# Swaps in a minibinder against a DUF4258 protein

The target is a DUF4258 domain-containing protein from Pseudomonadota.

Target sequence: MTTWESQRFGKRVQLTHHAVDRMAQRHLDHADLEDLIETGSVKQKDSEHWWIFKHFPRRDDNLVRAAVLAREALIIKTIMTHWEERDG

Starting binder: SPILDRFRRLFRRYGVSPYNARNILDIVADFFKEARRLGASEREQRRIADEFLRALDRILRRDPNALEELVAKLQDLADERLAELRERARRRQ

The predicted pose of the binder on its target:
Amino acid sequence: MTTWESQRFGKRVQLTHHAVDRMAQRHLDHADLEDLIETGSVKQKDSEHWWIFKHFPRRDDNLVRAAVLAREALIIKTIMTHWEERDG
Amino acid sequence: SPILDRFRRLFRRYGVSPYNARNILDIVADFFKEARRLGASEREQRRIADEFLRALDRILRRDPNALEELVAKLQDLADERLAELRERARRRQ
Repeated sequence: MTTWESQRFGKRVQLTHHAVDRMAQRHLDHADLEDLIETGSVKQKDSEHWWIFKHFPRRDDNLVRAAVLAREALIIKTIMTHWEERDG
Repeated sequence: SPILDRFRRLFRRYGVSPYNARNILDIVADFFKEARRLGASEREQRRIADEFLRALDRILRRDPNALEELVAKLQDLADERLAELRERARRRQ
């Protein structure tokens, strides 16, 4: 399923083709992505450009981050793994 | 790939970590794979790479830590070029 409604944000969630490919490449299933969106930490660059990120205890490639374009829908532009925070 | 090597050199030049660079290179690699599938010539691929590299260099020169802005810009450029290539491929039918 490539679209669904987020309870947390009250918006539809849509994935780009690249994001779908990243999920497959990084073995991240739909339930993982739902968990990321519904429970992950949000960092907003501005009203439309968000990062949603989370540490998944069972993964060895944390942090997992989604780059999100937040408009009428949440568009998942990509998913990154092993992301290293500069602030952190 | 000679094109991907140019991006790797850019990221090394500005000190982008290998793990972060890998994530960004995946976006680049996926774009050029799709561009080739859609019929982009080697010359056209080089022109697009030049465009992408210039835009990314400008961002990193101002702030090597602006990776969120970098990713967003790269994705916008890739979306624009893929839309054009897809439209062209459709017209050749």

All structures here are computed rather than measured, as is every verdict on whether a swap helps, harms or preserves binding.

## Step 1: Glu68Phe and Gln75His

In the binder's fourth helix, Glu68 forms a salt bridge with target Arg65 and both hydrogen-bonds to and rests against target Trp51, while Gln75 lies against target Lys77. What happens when they become phenylalanine and histidine?

Result: The pair is expected to reduce affinity sharply relative to the starting design, the running best. No reliable pose emerges. Losing the salt bridge may matter, but this step cannot separate the swaps.

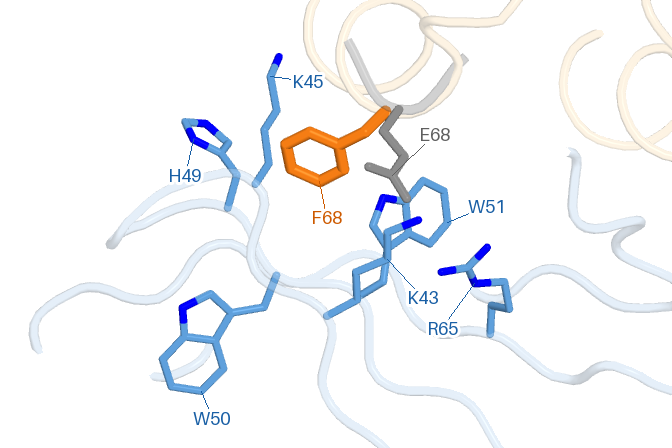
Glu68Phe overlaid on the earlier pose near target Trp51 and Arg65, with the old side chain gray, the new one orange and target residues blue. In every panel, a dashed line is a polar contact in that particular model; the discussion ignores those that don't recur across predictions.

## Step 2: Glu68Asn

Can a shorter, neutral amide take over binder Glu68's contacts with target Trp51 and Arg65?

Result: The variant badly underperforms the running best in silico, and its placement is uncertain. Asparagine can hydrogen-bond but lacks the negative charge that probably anchors this position to the arginine.

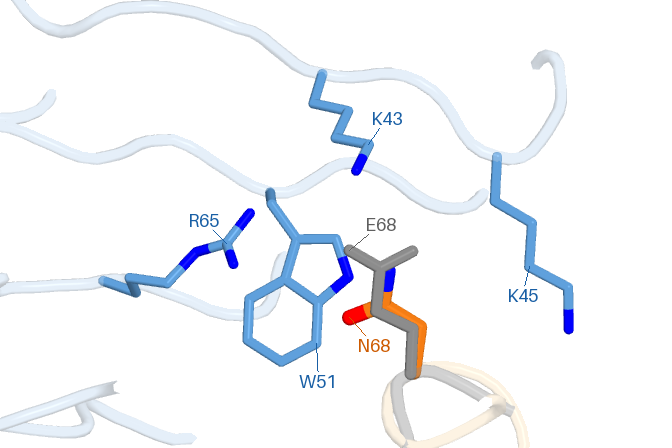
Glu68Asn overlaid on the earlier pose near target Trp51 and Arg65.

## Step 3: Ile27Tyr

Ile27, in the binder's second helix, rests against His18 in a target helix. How does tyrosine fare there?

Result: This swap is predicted to be damaging compared with the running best. The model cannot confidently place the binder, so crowding by the larger ring is only a guess.

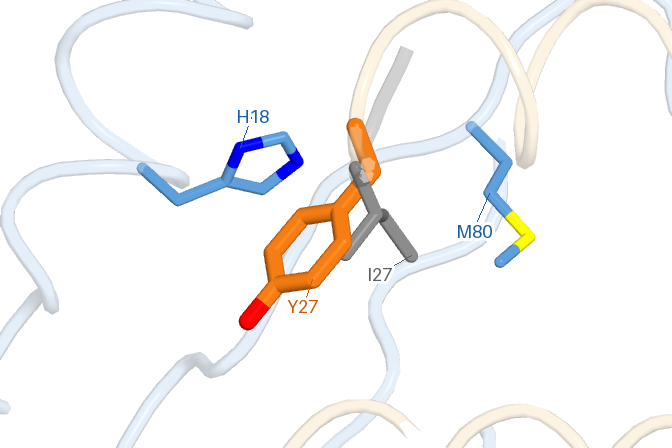
Ile27Tyr overlaid on the earlier pose near target His18 and Met80.

## Step 4: Glu69Pro

Glu69, in the binder's fourth helix, only grazes target Lys45. What does proline do here?

Result: Proline is predicted to destabilize the complex severely against the running best, leaving no dependable pose. So faint a contact hardly explains this. Proline lacks the backbone hydrogen a helix needs and may distort the binder itself.

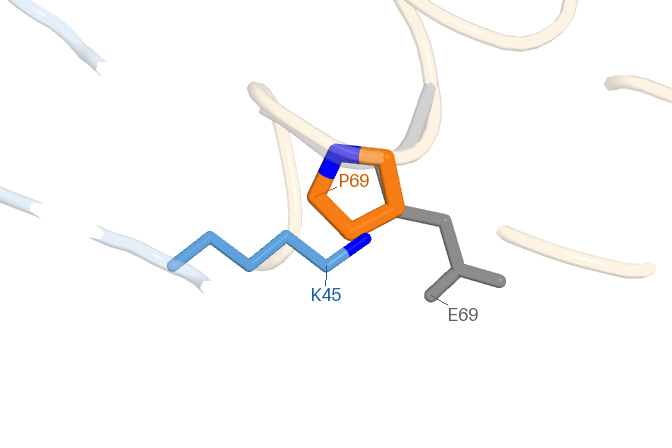
Glu69Pro overlaid on the earlier pose near target Lys45.

## Step 5: Asp30Phe and Leu67Val

Asp30, in the binder's second helix, lies against target His18, hydrogen-bonds to it and pairs with target Arg22, despite the like charge of target Asp21 nearby. Binder Leu67 leans on Trp83 in a target loop. What follows from enlarging the first and shortening the second?

Result: Expected affinity falls far below that of the running best, with no trustworthy pose. Phenylalanine cannot make the polar bonds and valine may fall short of the tryptophan; either could be responsible.

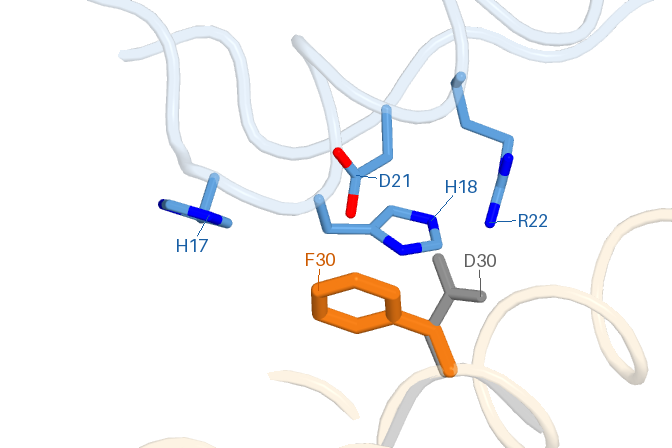
Asp30Phe overlaid on the earlier pose near target His18, Asp21 and Arg22.

## Step 6: Asp30Gly

What if binder Asp30 loses the side chain that meets target His18 and Arg22 and sits near target Asp21?

Result: The swap is predicted to be highly damaging relative to the running best, and the binding mode is unresolved. The lost bonds probably outweigh any relief from repulsion, and glycine also tends to loosen helices.

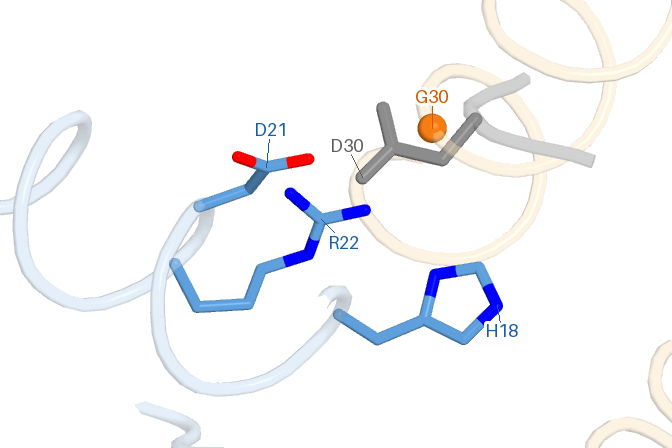
Asp30Gly with target His18, Asp21 and Arg22.

## Step 7: Asn20Asp

Asn20, in the binder's second helix, nestles against target Trp83 and Glu84 and hydrogen-bonds to the latter's backbone. How does an acid of similar shape compare?

Result: It underperforms the running best by a wide margin in silico, without a credible pose. Aspartate gives up the amide's ability to donate hydrogen bonds and may be repelled by target Glu84.

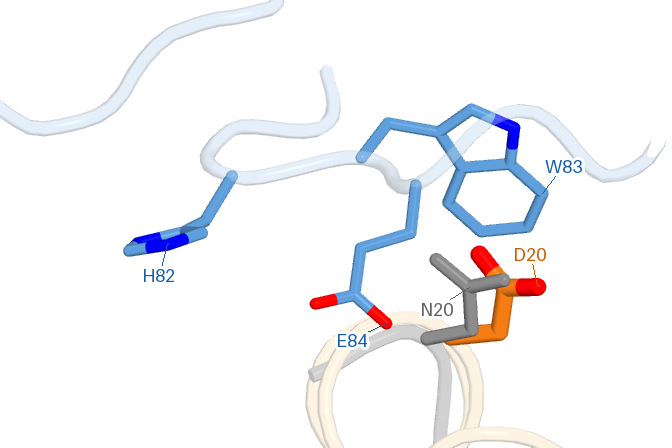
Asn20Asp overlaid on the earlier pose near target Trp83 and Glu84.

## Step 8: Arg22Pro and Glu69Leu

The binder's own Arg22, in its second helix, hydrogen-bonds to the backbone and side chain of target Thr81, close to the like-charged target Arg26. Binder Glu69 just brushes target Lys45. What do proline and leucine bring?

Result: Together they are expected to reduce affinity greatly from the running best, and no convincing pose is found. Proline would remove the threonine bonds and could bend the helix, though leucine's share is unknown.

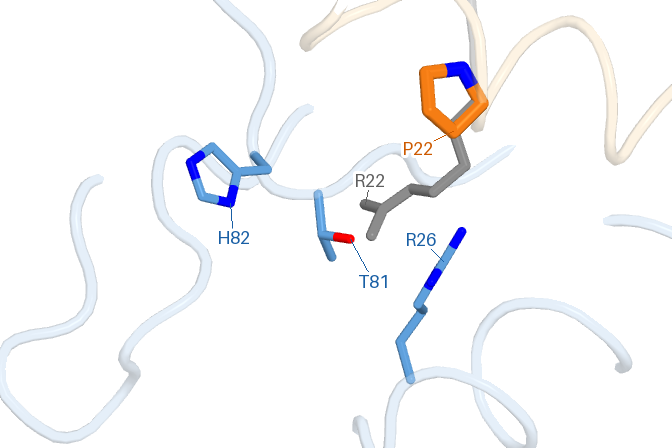
Arg22Pro overlaid on the earlier pose near target Arg26 and Thr81.

## Step 9: Asn23Gln and Leu67Asn

Binder Asn23, in the second helix, touches target Met80 and Trp83 and hydrogen-bonds to the backbone of target Thr81. Binder Leu67 also meets that tryptophan. How do a longer amide and a polar replacement for leucine do?

Result: The combination is predicted to destabilize the complex strongly versus the running best. With the pose in doubt, a misplaced hydrogen bond and lost hydrophobic packing are both plausible causes.

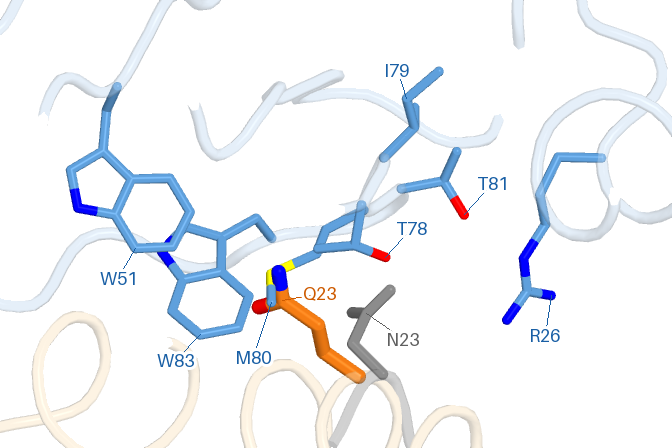
Asn23Gln overlaid on the earlier pose near target Met80, Thr81 and Trp83.

## Step 10: Glu68Met

Binder Glu68 reaches target Trp51 and Arg65. Can flexible, uncharged methionine stand in?

Result: In silico, methionine heavily underperforms the running best and gives no settled pose. It could in principle pack against tryptophan, so the missing carboxylate is the likelier problem.

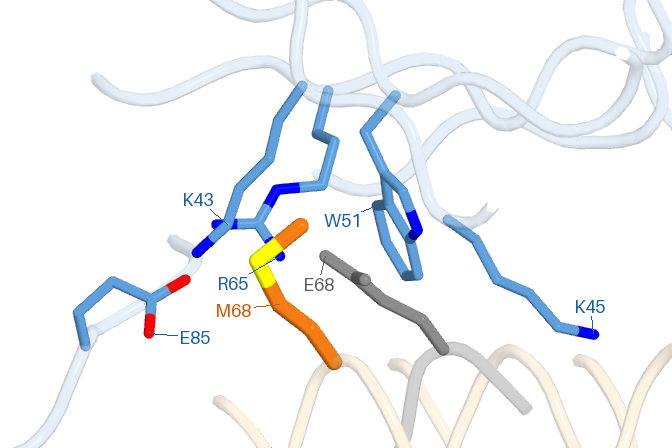
Glu68Met with target Lys43, Trp51 and Arg65.

## Step 11: Glu68Phe

What does phenylalanine do on its own in place of binder Glu68, the partner of target Trp51 and Arg65?

Result: It is predicted to be very damaging against the running best, again without a reliable pose. A ring apparently cannot make up for the charge. This swap alone could account for step 1, leaving the effect of Gln75His unknown.

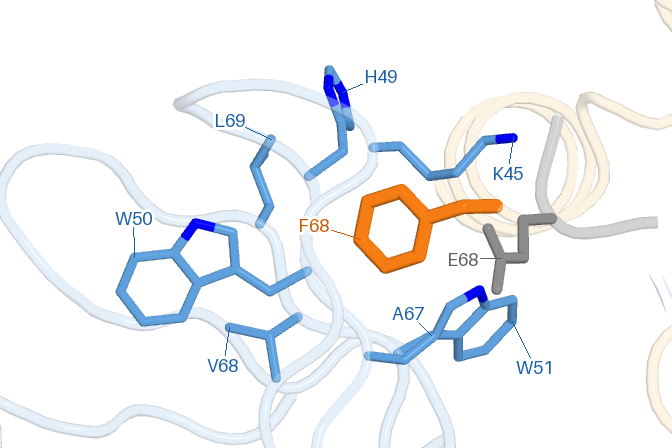
Glu68Phe with target His49, Trp51 and Ala67.

## Step 12: Asp30Glu

Binder Asp30 bonds to target His18 and Arg22 beside target Asp21. What if the charge stays but the side chain lengthens?

Result: Affinity is expected to drop steeply from the running best, and the pose is uncertain. Charge alone seems insufficient: aspartate's short reach may be what places the carboxylate between its partners.

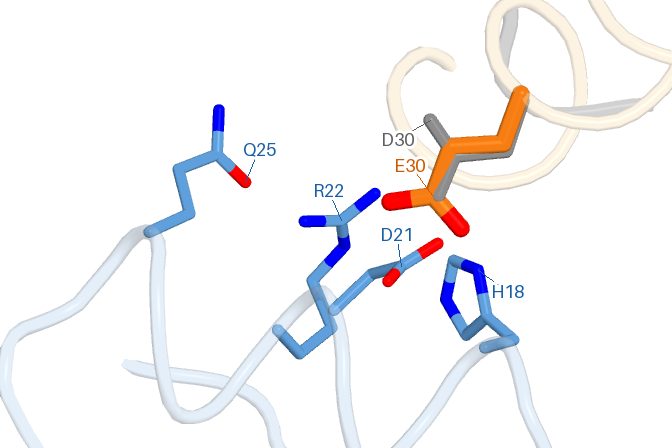
Asp30Glu overlaid on the earlier pose near target His18, Asp21 and Arg22.

## Step 13: Gln75Pro

Binder Gln75 lies against Lys77 on a target strand. How does proline fare at this spot?

Result: A large destabilization of the complex is predicted relative to the running best, with no firm placement. Proline probably disrupts the fourth helix while offering the lysine little surface.

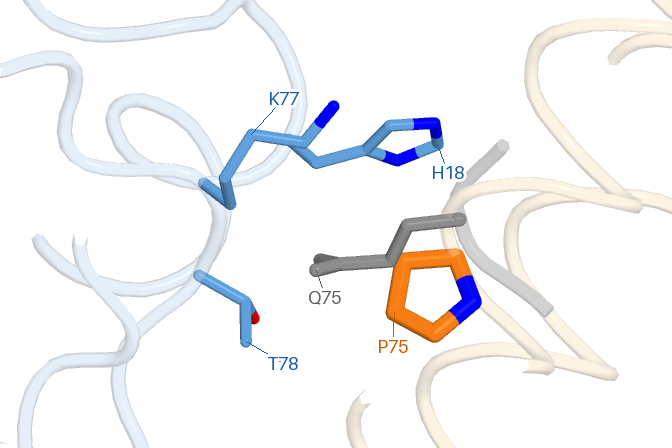
Gln75Pro with target His18, Lys77 and Thr78.

## Step 14: Gln75Phe

What if an aromatic ring replaces binder Gln75 beside target Lys77?

Result: This swap is expected to enhance affinity greatly, and the variant becomes the running best. Phe75 packs against target Lys77 and Thr78, probably because its broad face covers their nonpolar parts while suiting the helix. Elsewhere, binder Asn23 gains a hydrogen bond to target Arg26, and binder Arg22 loses its bond to the backbone of target Thr81.

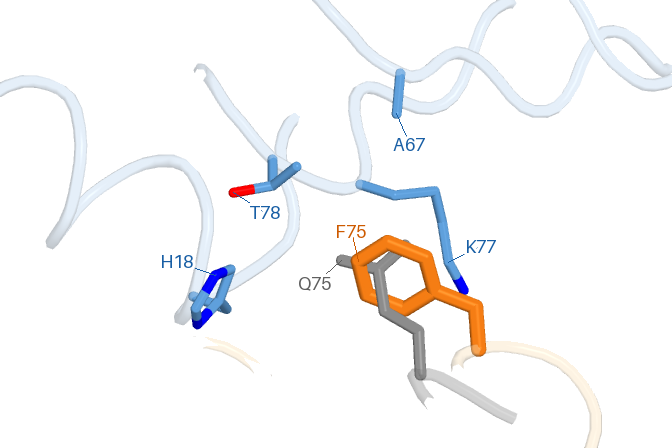
Gln75Phe with target His18, Lys77 and Thr78.

## Step 15: Asn20Gln and Phe75Asp

Binder Asn20 touches target Trp83 and Glu84, bonding to the latter's backbone, and binder Phe75 covers target Lys77 and Thr78. What comes of a longer amide and a small acid?

Result: The pair is predicted to be severely damaging, so the running best keeps Asn20 and Phe75. No dependable pose appears. Aspartate might pair with the lysine but forfeits the ring's packing, and glutamine may overshoot its backbone partner; neither is tested alone.

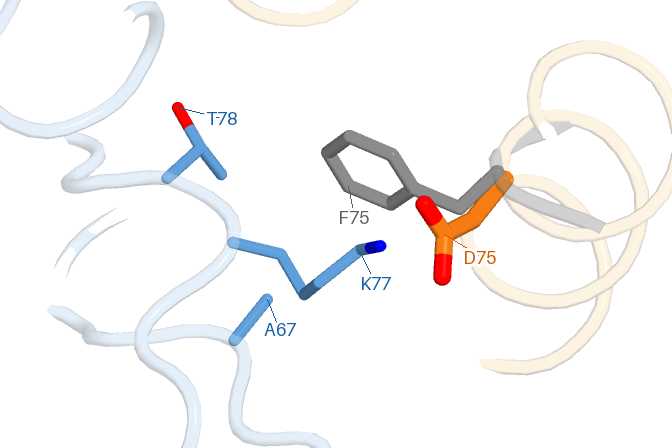
Phe75Asp overlaid on the earlier pose near target Lys77 and Thr78.

## Step 16: Glu68Asp

In the running best, binder Glu68 packs against target Lys43 and Trp51, forms salt bridges with target Lys43 and Arg65, and sits near the like-charged target Glu85. How does a shorter acid compare?

Result: Aspartate outperforms glutamate in silico and joins Phe75 in the running best. It keeps the salt bridges and the tryptophan contact but is no longer close to target Glu85, while binder Ile24 now touches target Trp83. Retaining the charge with less repulsion is a likely explanation, consistent with the poor predictions for the neutral replacements.

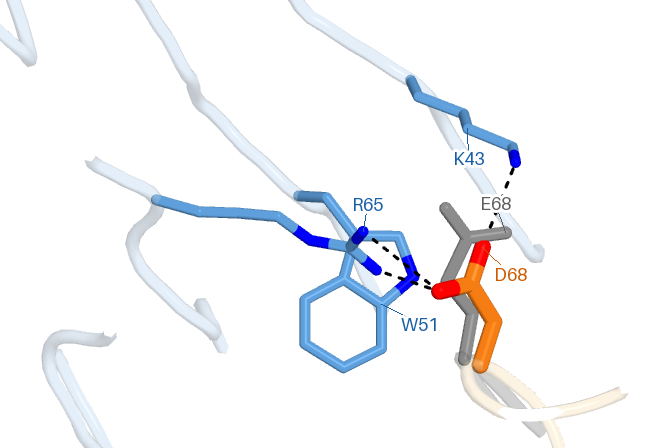
Glu68Asp with target Lys43, Trp51 and Arg65.

## Step 17: Ala72Phe and Leu85Ile

In the binder's fourth helix, Ala72 scarcely reaches target Lys45, and Leu85 has no lasting contact with the target. What do phenylalanine and isoleucine change?

Result: The pair is predicted to be advantageous over the running best, and both swaps are kept. Phe72 settles against target His49, Trp51, Ala67 and Val68, whereas Ile85 still makes no steady contact. Binder Phe75 now also meets target His18, and binder Ile24 loses touch with target Trp83. Filling the largely nonpolar strand surface plausibly drives the gain, though the swaps are not separated.

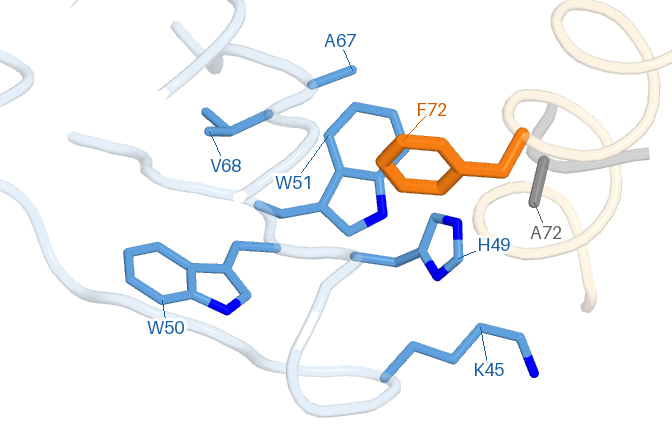
Ala72Phe with target His49, Trp51, Ala67 and Val68.

## The overall best design

The best design carries Glu68Asp, Ala72Phe, Gln75Phe and Leu85Ile. It far outperforms the start in silico, and its interface is modelled with confidence.

Final binder: SPILDRFRRLFRRYGVSPYNARNILDIVADFFKEARRLGASEREQRRIADEFLRALDRILRRDPNALDELVFKLFDLADERLAEIRERARRRQ

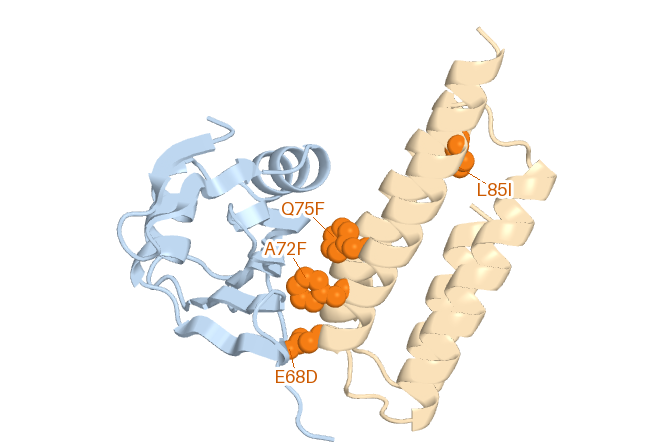
The whole final complex, with the target pale blue, the binder pale orange and side chains that differ from the start as orange spheres.

## What this target wants from a binder

Along the binder's fourth helix, the predictions favor a short acid at 68 for target Lys43 and Arg65, and phenylalanine at 75 for target His18, Lys77 and Thr78. They also support phenylalanine at 72 over target Trp51 and its neighbors, though only as part of a pair. Binder Leu67 and Val71 add hydrophobic packing, and binder Asp79 pairs with target Lys77.

Along the second helix, they favor keeping Asn20 for the target loop at Trp83 and Glu84, Ile27 against target His18, and Asp30 for target His18 and Arg22. Binder Arg22 and Asn23 bond to target Thr81 in the final model, but were changed only alongside other swaps.

The predictions argue against proline in these helices, neutral residues at 68, aspartate at 20, tyrosine at 27, and either removing or lengthening the side chain at 30.